# Mutating a minibinder against a Gulosibacter DUF2087 protein

The target was a DUF2087 domain-containing protein from Gulosibacter. Its site was a mostly helical surface, with nonpolar side chains bordered by charged ones.

Target sequence: MTHETDQVHEAVRRARMLFSLLATPKLRLALAARLSGNQTDATGASLPPLNWLDESGQVDAALARDTASALMSTISDRAILDASQVSEMPADAGERMELSQRIVSIVFDRFARSQTLSEPELNAGIAMFCRDFALIRRDAVDSGFLERSADGAQYALRESGHIGT

Starting 78-residue minibinder: MSEILEAIFKALKEEKDPIRFYQILGLALRAMAVAIRAGEVSEEEGERKLREALGNLSEEERERLVNFFRKRVLPQYR

Here is the predicted structure of the unmutated complex.
Amino acid sequence: MTHETDQVHEAVRRARMLFSLLATPKLRLALAARLSGNQTDATGASLPPLNWLDESGQVDAALARDTASALMSTISDRAILDASQVSEMPADAGERMELSQRIVSIVFDRFARSQTLSEPELNAGIAMFCRDFALIRRDAVDSGFLERSADGAQYALRESGHIGT
Amino acid sequence: MSEILEAIFKALKEEKDPIRFYQILGLALRAMAVAIRAGEVSEEEGERKLREALGNLSEEERERLVNFFRKRVLPQYR
């Protein structure tokens, strides 16, 4: 795991714990009392260990800010850059063919929705998911999953009927 | 724009090999779409940067890819 992946994992864990506390009435009240500096144990509930909040109610502001930043990265460009990308195609031909068809299906579902794509558009769309875009395009055409128009200008899923067989 | 996004678009602009070009383009489209939806880059600025990086393509191919990004890719990011 990368350093940044570790930071995100810990940030998610902290957020999950916080919302779990807020969802439980007695624990929510205990948290509010500690944050307020109230030494009265009016709820009787004890909080689990929190690495961002001490017993006196002091918040580790640096850790809180770092947690927010790490959560923002899960929404921003880093999480999207790392998600759903295939790094290498399988060596097994059957598995490779299935994955190629799956990737092409996703590209058309997200970007074409029963329309055609030009070769540059298809290449770019496939490359958003896997570096081996030319292999994936070839696999899909060779299997008949993807059809190329007679002039080579357009591609469509065979099942869509946009190019016809 | 982030350092990563700038580096990706610089690499795209400089790439001469057609295979590596599309590999970088896929990454560039993903990264720019995220940046636009995060509010880091306006749609207009993002399209301008993409056109600049695609300067080695014919005008027809460049505009086809920019339209693909604007009309097909970007709406998938919310």
């Amino acid at each position: 795991m990368t350093h940044e992946t570790d930071q995100v994992h810990e940030a998610v864990r902290r957020a999950r714990m916080l919302f779990s506390l807020l969802a439980t009435p007695k624990l929510r009240l205990a948290l509010a009392a500690r944050l307020s500096g109230n030494q009265t144990d009016a709820t009787g509930a004890s909080l689990p260990p929190l690495n961002w909040l001490d017993e006196s109610g002091q918040v580790d502001a640096a850790l809180a800010r770092d947690t927010a930043s790490a959560l923002m990265s899960t929404i921003s460009d880093r999480a999207i850059l790392d998600a759903s990308q295939v790094s290498e195609m399988p060596a097994d031909a059957g598995e490779r063919m299935e994955l190629s068809q799956r990737i092409v299906s996703i590209v058309f579902d997200r970007f074409a929705r029963s329309q055609t794509l030009s070769e540059p558009e298809l290449n770019a769309g496939i490359a958003m998911f896997c570096r081996d875009f030319a292999l994936i395009r070839r696999d899909a055409v060779d299997s008949g999953f993807l059809e190329r128009s007679a002039d080579g200008a357009q591609y469509a899923l065979r099942e869509s009927g946009h190019i016809g067989t | 724009m982030s350092e990563i996004l700038e580096a990706i678009f610089k690499a795209l602009k400089e790439e001469k090999d057609p295979i590596r070009f599309y590999q970088i383009l896929g990454l560039a489209l993903r990264a720019m779409a995220v940046a636009i939806r995060a509010g880091e880059v306006s749609e207009e600025e993002g399209e301008r940067k993409l056109r600049e990086a695609l300067g080695n393509l014919s005008e027809e191919e460049r505009e086809r890819l920019v339209n693909f990004f604007r009309k097909r890719v970007l709406p998938q990011y919310r």

Binder helix 2 lay against target P120, A124, M128 and F133, while helix 4 met target R110, F111 and E121. All structures and binding effects described here were computed, and none was measured. Each mutant was made from, and compared with, the best design so far, called the template.

## 1. Binder positions 65 and 76

Binding was evaluated for L to W at position 65 with Q to V at position 76, which together hurt predicted binding. L65 had touched target P120, and Q76 had hydrogen-bonded to the backbone of target R110. The mutant could not be placed reliably. Tryptophan's bulk or valine's inability to make that bond could have been responsible.

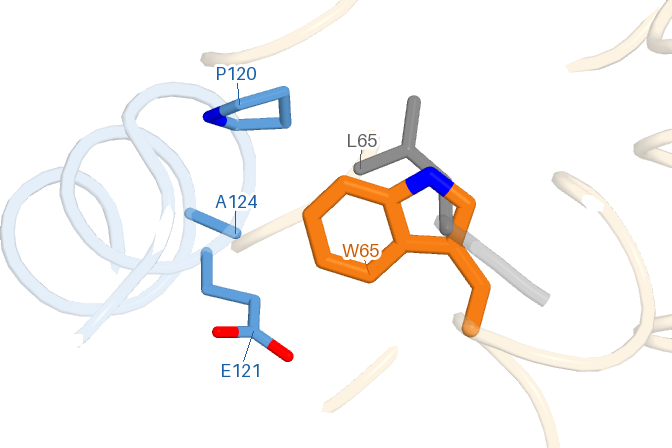
L to W at position 65, with the old side chain gray, the new one orange, and target P120, E121 and A124 blue. Here and below, any dashes link polar atoms that lie close in one sampled model; the description keeps to bonds found in a majority of the models.

## 2. Binder positions 31 and 73

When A to G at position 31 and V to T at position 73 were applied, predicted binding went down. A31 had no steady target contact, whereas V73 had rested against target F111 and M128. No dependable pose emerged. Glycine may have loosened helix 2, or threonine's hydroxyl may have suited the nonpolar patch poorly.

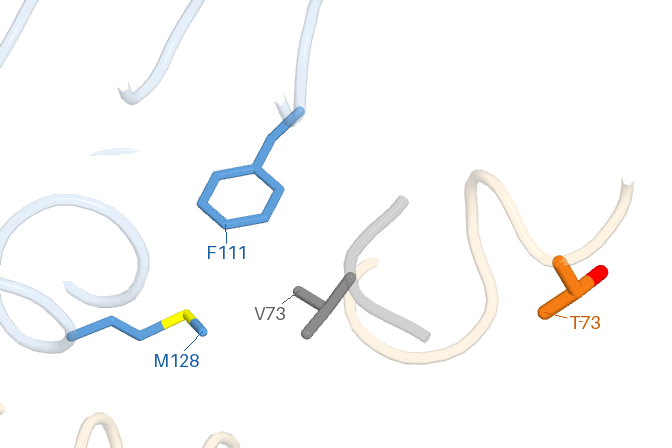
V to T at position 73, laid onto the template's pose, beside target F111 and M128.

## 3. Binder position 73

Following V to I at position 73, the binder was predicted to bind more strongly. Isoleucine kept valine's contacts with target F111 and M128, and its extra carbon probably filled the space better. Binder L65 also gained contact with target E121. This mutant became the template.

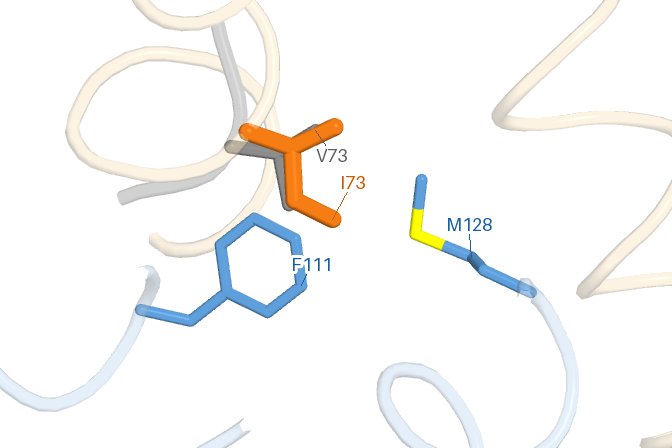
V to I at position 73, beside target F111 and M128.

## 4. Binder position 72

R to Y at position 72, compared with the template, was predicted to reduce affinity sharply. R72 had touched target F111 and R113 and hydrogen-bonded to the F111 backbone. The mutant's placement was uncertain. Despite the like charge of target R113, flexible arginine apparently fitted this edge better than a rigid ring.

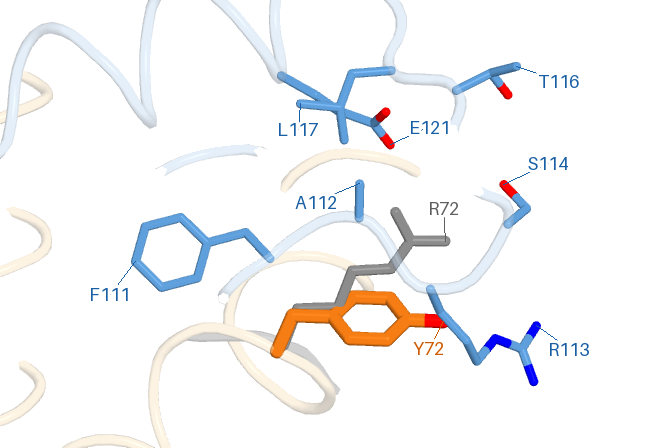
R to Y at position 72, laid onto the template's pose, near target F111, R113, L117 and E121.

## 5. Binder positions 26 and 76

The mutant with G to R at position 26 and Q to N at position 76 was a much weaker binder in the predictions. G26 had only grazed target A124, A127 and M128, where arginine may have lacked room. Asparagine may have been too short to keep glutamine's bond to target R110. No reliable pose was found, and the two effects could not be separated.

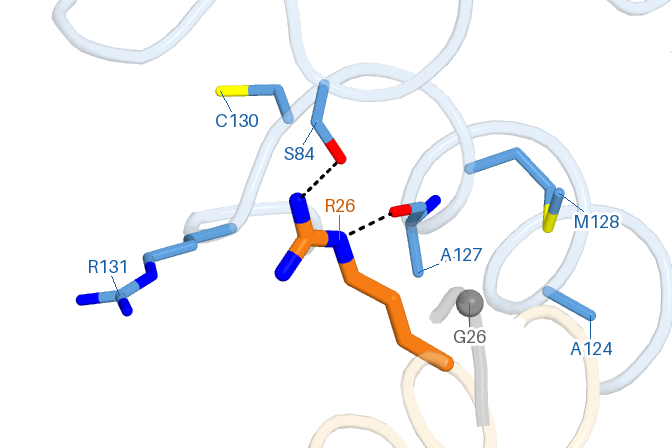
G to R at position 26, near target A124, A127 and M128.

## 6. Binder positions 25 and 30

L to V at position 25 with R to L at position 30 was expected to leave the binder holding far less tightly. L25 had contacted target A124, and R30 had lain against target M128, hydrogen-bonding to its backbone. The mutant had no trustworthy pose. Valine's shorter reach or the loss of that bond might have contributed.

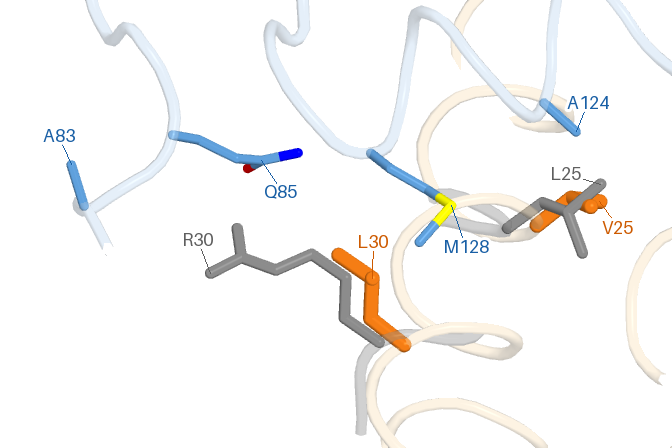
L to V at position 25 and R to L at position 30, laid onto the template's pose, near target A83, Q85, A124 and M128.

## 7. Binder position 73

Binding was evaluated for I to D at position 73, which badly hurt predicted binding. Isoleucine had sat against target F111 and M128, and the mutant could not be positioned with confidence. Burying a carboxylate against these nonpolar groups would probably cost it water without supplying a partner.

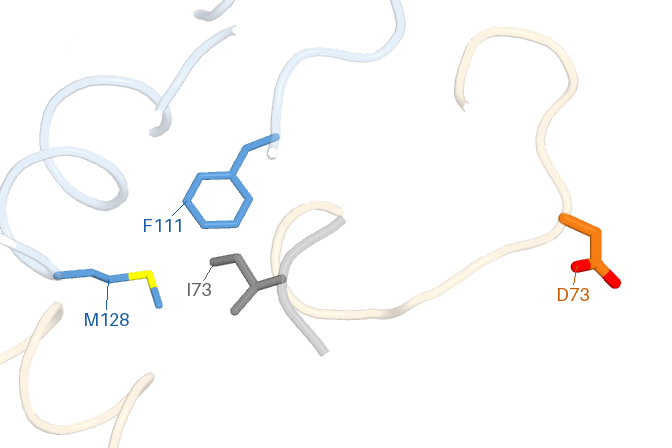
I to D at position 73, laid onto the template's pose, beside target F111 and M128.

## 8. Binder position 27

When L to K at position 27 was applied, predicted binding went up markedly. Neither side chain touched the target steadily, although binder V34 gained contact with target R78. The contacts did not explain so large a gain. The mutation was carried forward into the template.

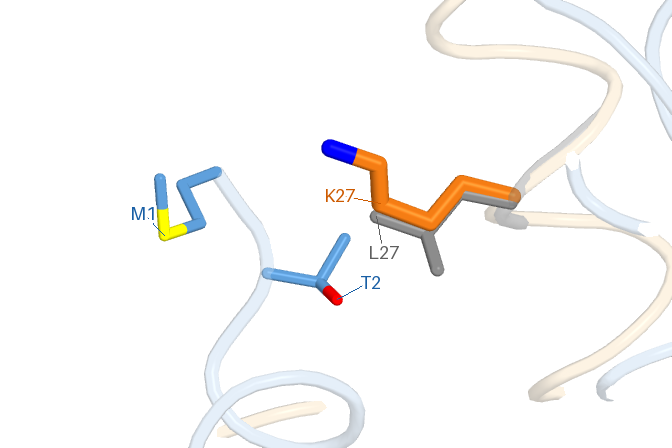
L to K at position 27, with the old binder laid onto the new pose, near target M1 and T2.

## 9. Binder position 7

Following A to L at position 7, the binder was predicted to bind more weakly. This helix 1 position had no lasting target contact before or after. Binder V34 lost its contact with target R78, so the effect was presumably indirect.

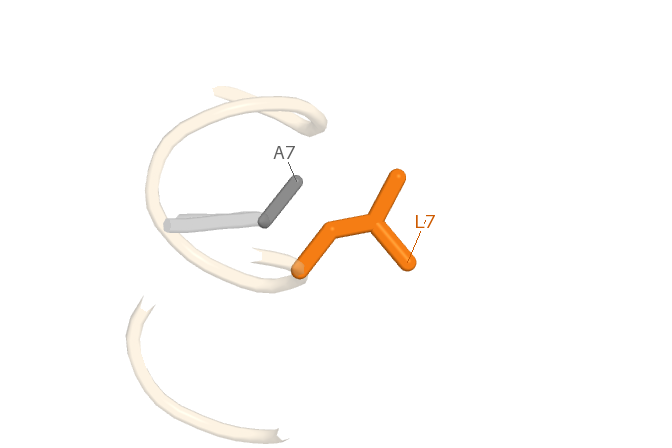
A to L at position 7, with no target residue close enough to draw.

## 10. Binder position 22

Y to F at position 22, compared with the template, was predicted to reduce affinity greatly. Tyrosine had nestled against target P120, N123 and F133. In the mutant the pose shifted, phenylalanine met target S76 and I80 instead, and binder V34 lost target R78. The hydroxyl may have favored the original, partly polar setting, although no hydrogen bond from it was seen.

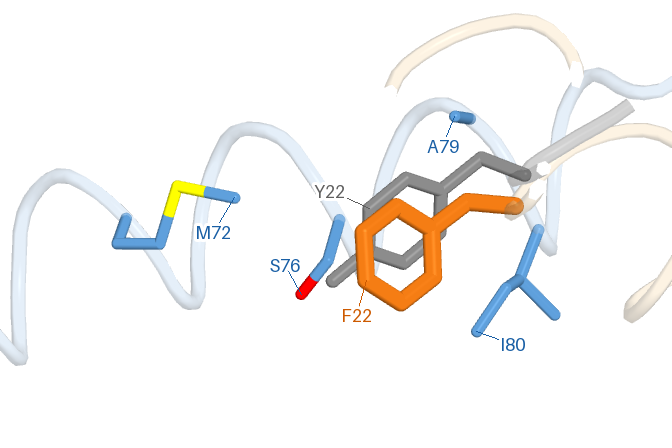
Y to F at position 22, with the old binder laid onto the new pose, near target M72, S76, A79 and I80.

## 11. Binder positions 27 and 64

As a variant of the template, K to L at position 27 with R to I at position 64 was predicted to be about equally effective. Position 27 still had no steady contact, and I64 touched target E121 as arginine had. The pose shifted: target A124 exchanged binder L25 for Y22, while binder V34 and L65 lost target R78 and E121, respectively. Since the first mutation undid an earlier large gain, I64 may have compensated. The template was unchanged.

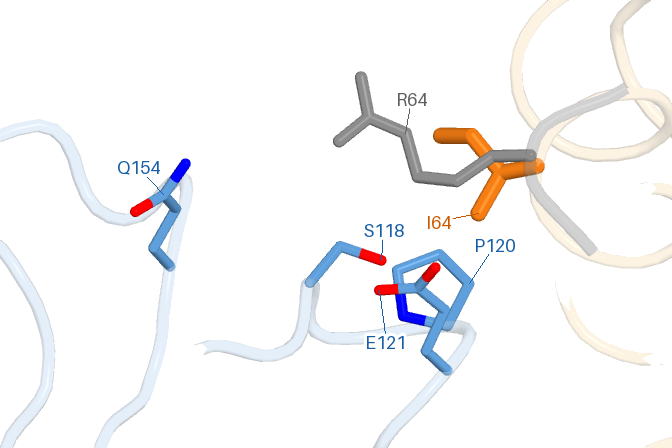
R to I at position 64, near target S118, P120, E121 and Q154.

## 12. Binder positions 40 and 64

E to R at position 40 with R to I at position 64 was expected to leave the binder holding more tightly. E40, in a loop, had made no steady contact, but R40 formed a salt bridge with target D77. I64 stayed against target E121. The pose shifted with the same losses as in the previous mutant, and binder Y22 and F68 both reached target A124. The charge pairing plausibly helped, though neither mutation was tested alone on this template. Both were carried forward.

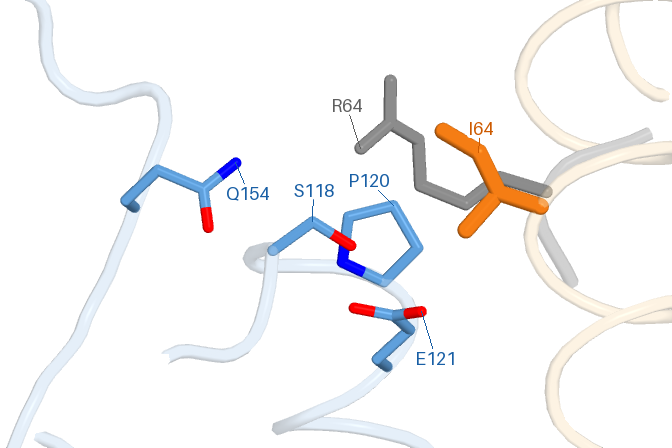
R to I at position 64, beside target S118, P120, E121 and Q154.

## 13. Binder position 73

Binding was evaluated for I to L at position 73, which hurt predicted binding. Leucine still met target F111 and M128, but binder F68 lost target L117 while I64 gained target P120. As the two side chains matched in size, the position of the branch probably mattered.

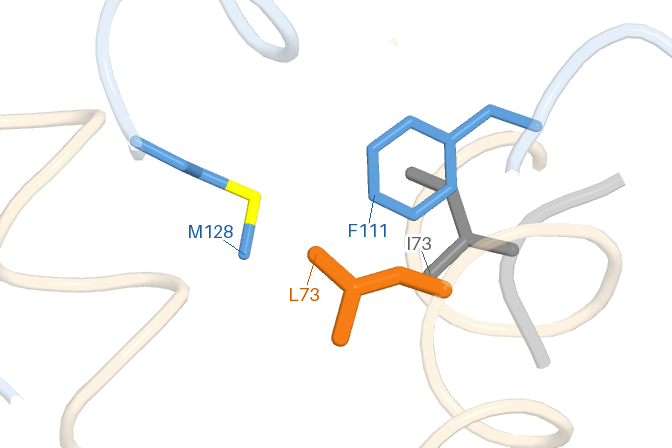
I to L at position 73, beside target F111 and M128.

## 14. Binder position 30

When R to L at position 30 was applied, predicted binding stayed roughly flat. In this template R30 had touched target L81 and hydrogen-bonded to its backbone. Leucine leaned on target M128 instead, and binder Q23 gained a hydrogen bond to target R131, perhaps an even trade. This cast suspicion on position 25 in mutant 6, although the pose had since changed. The mutation was not kept.

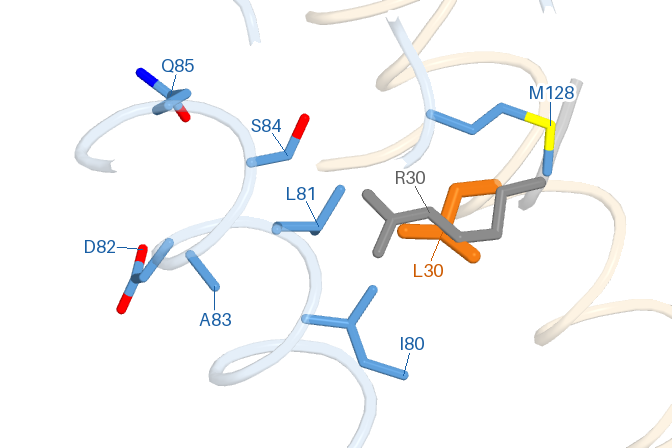
R to L at position 30, near target I80, L81 and M128.

## 15. Binder position 20

Following R to K at position 20, the binder was predicted to bind about as strongly as before. Neither residue engaged the target steadily, and the charge was preserved. Binder Q23 again gained a hydrogen bond to target R131, without evident benefit. The template stood.

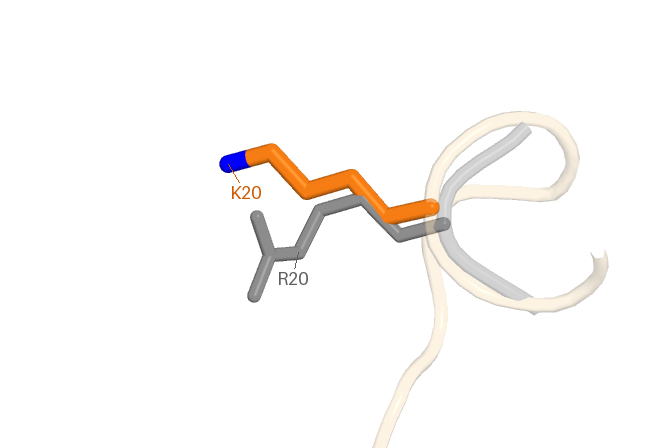
R to K at position 20, with no target residue close enough to draw.

## 16. Binder position 72

R to I at position 72, compared with the template, was predicted to reduce affinity. Isoleucine retained the contacts with target F111 and R113, but binder F68 lost target L117, and binder Q76 no longer packed against target R110. A short, branched side chain may have supported the neighboring contacts less well, and arginine was retained.

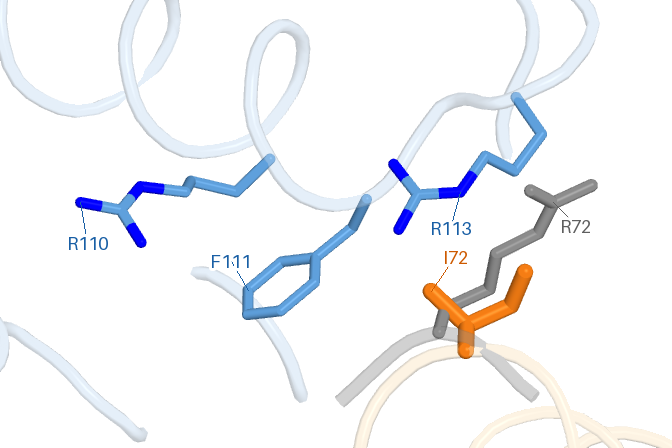
R to I at position 72, near target R110, F111 and R113.

## The resulting design

The best design was mutant 12, carrying L to K at position 27, E to R at position 40, R to I at position 64 and V to I at position 73. Its predicted binding was far better than that of the starting design, and its interface was modelled with confidence.

Final sequence: MSEILEAIFKALKEEKDPIRFYQILGKALRAMAVAIRAGRVSEEEGERKLREALGNLSEEEREILVNFFRKRILPQYR

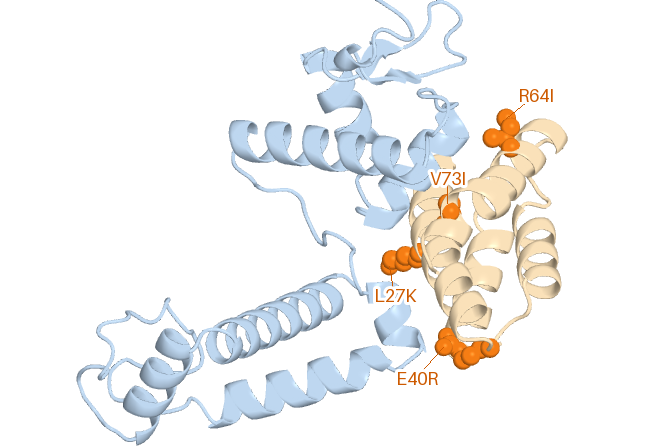
The whole final complex, with the target pale blue, the binder pale orange and the side chains that differ from the start as orange spheres.

## What the target wanted from a binder

The predictions favored closely fitted nonpolar packing around target F111, A124 and M128, supplied by binder L29, F68, I73 and Y77. At binder position 73, isoleucine outdid valine and leucine. They also favored tyrosine at 22, beside target P120, N123 and F133, and a long, flexible arginine at 72. At the margins, they preferred lysine at 27, for unclear reasons, and the combination of isoleucine at 64 with arginine at 40, opposite target D77. Position 20 tolerated lysine, and position 30 tolerated leucine in the final template.

The predictions argued most strongly against aspartate at binder position 73, tyrosine at 72 and phenylalanine at 22, and also against isoleucine at 72 and leucine at 7. Keeping binder L25, G26, A31 and the hydrogen-bonding Q76 looked prudent, although each was changed only alongside another mutation.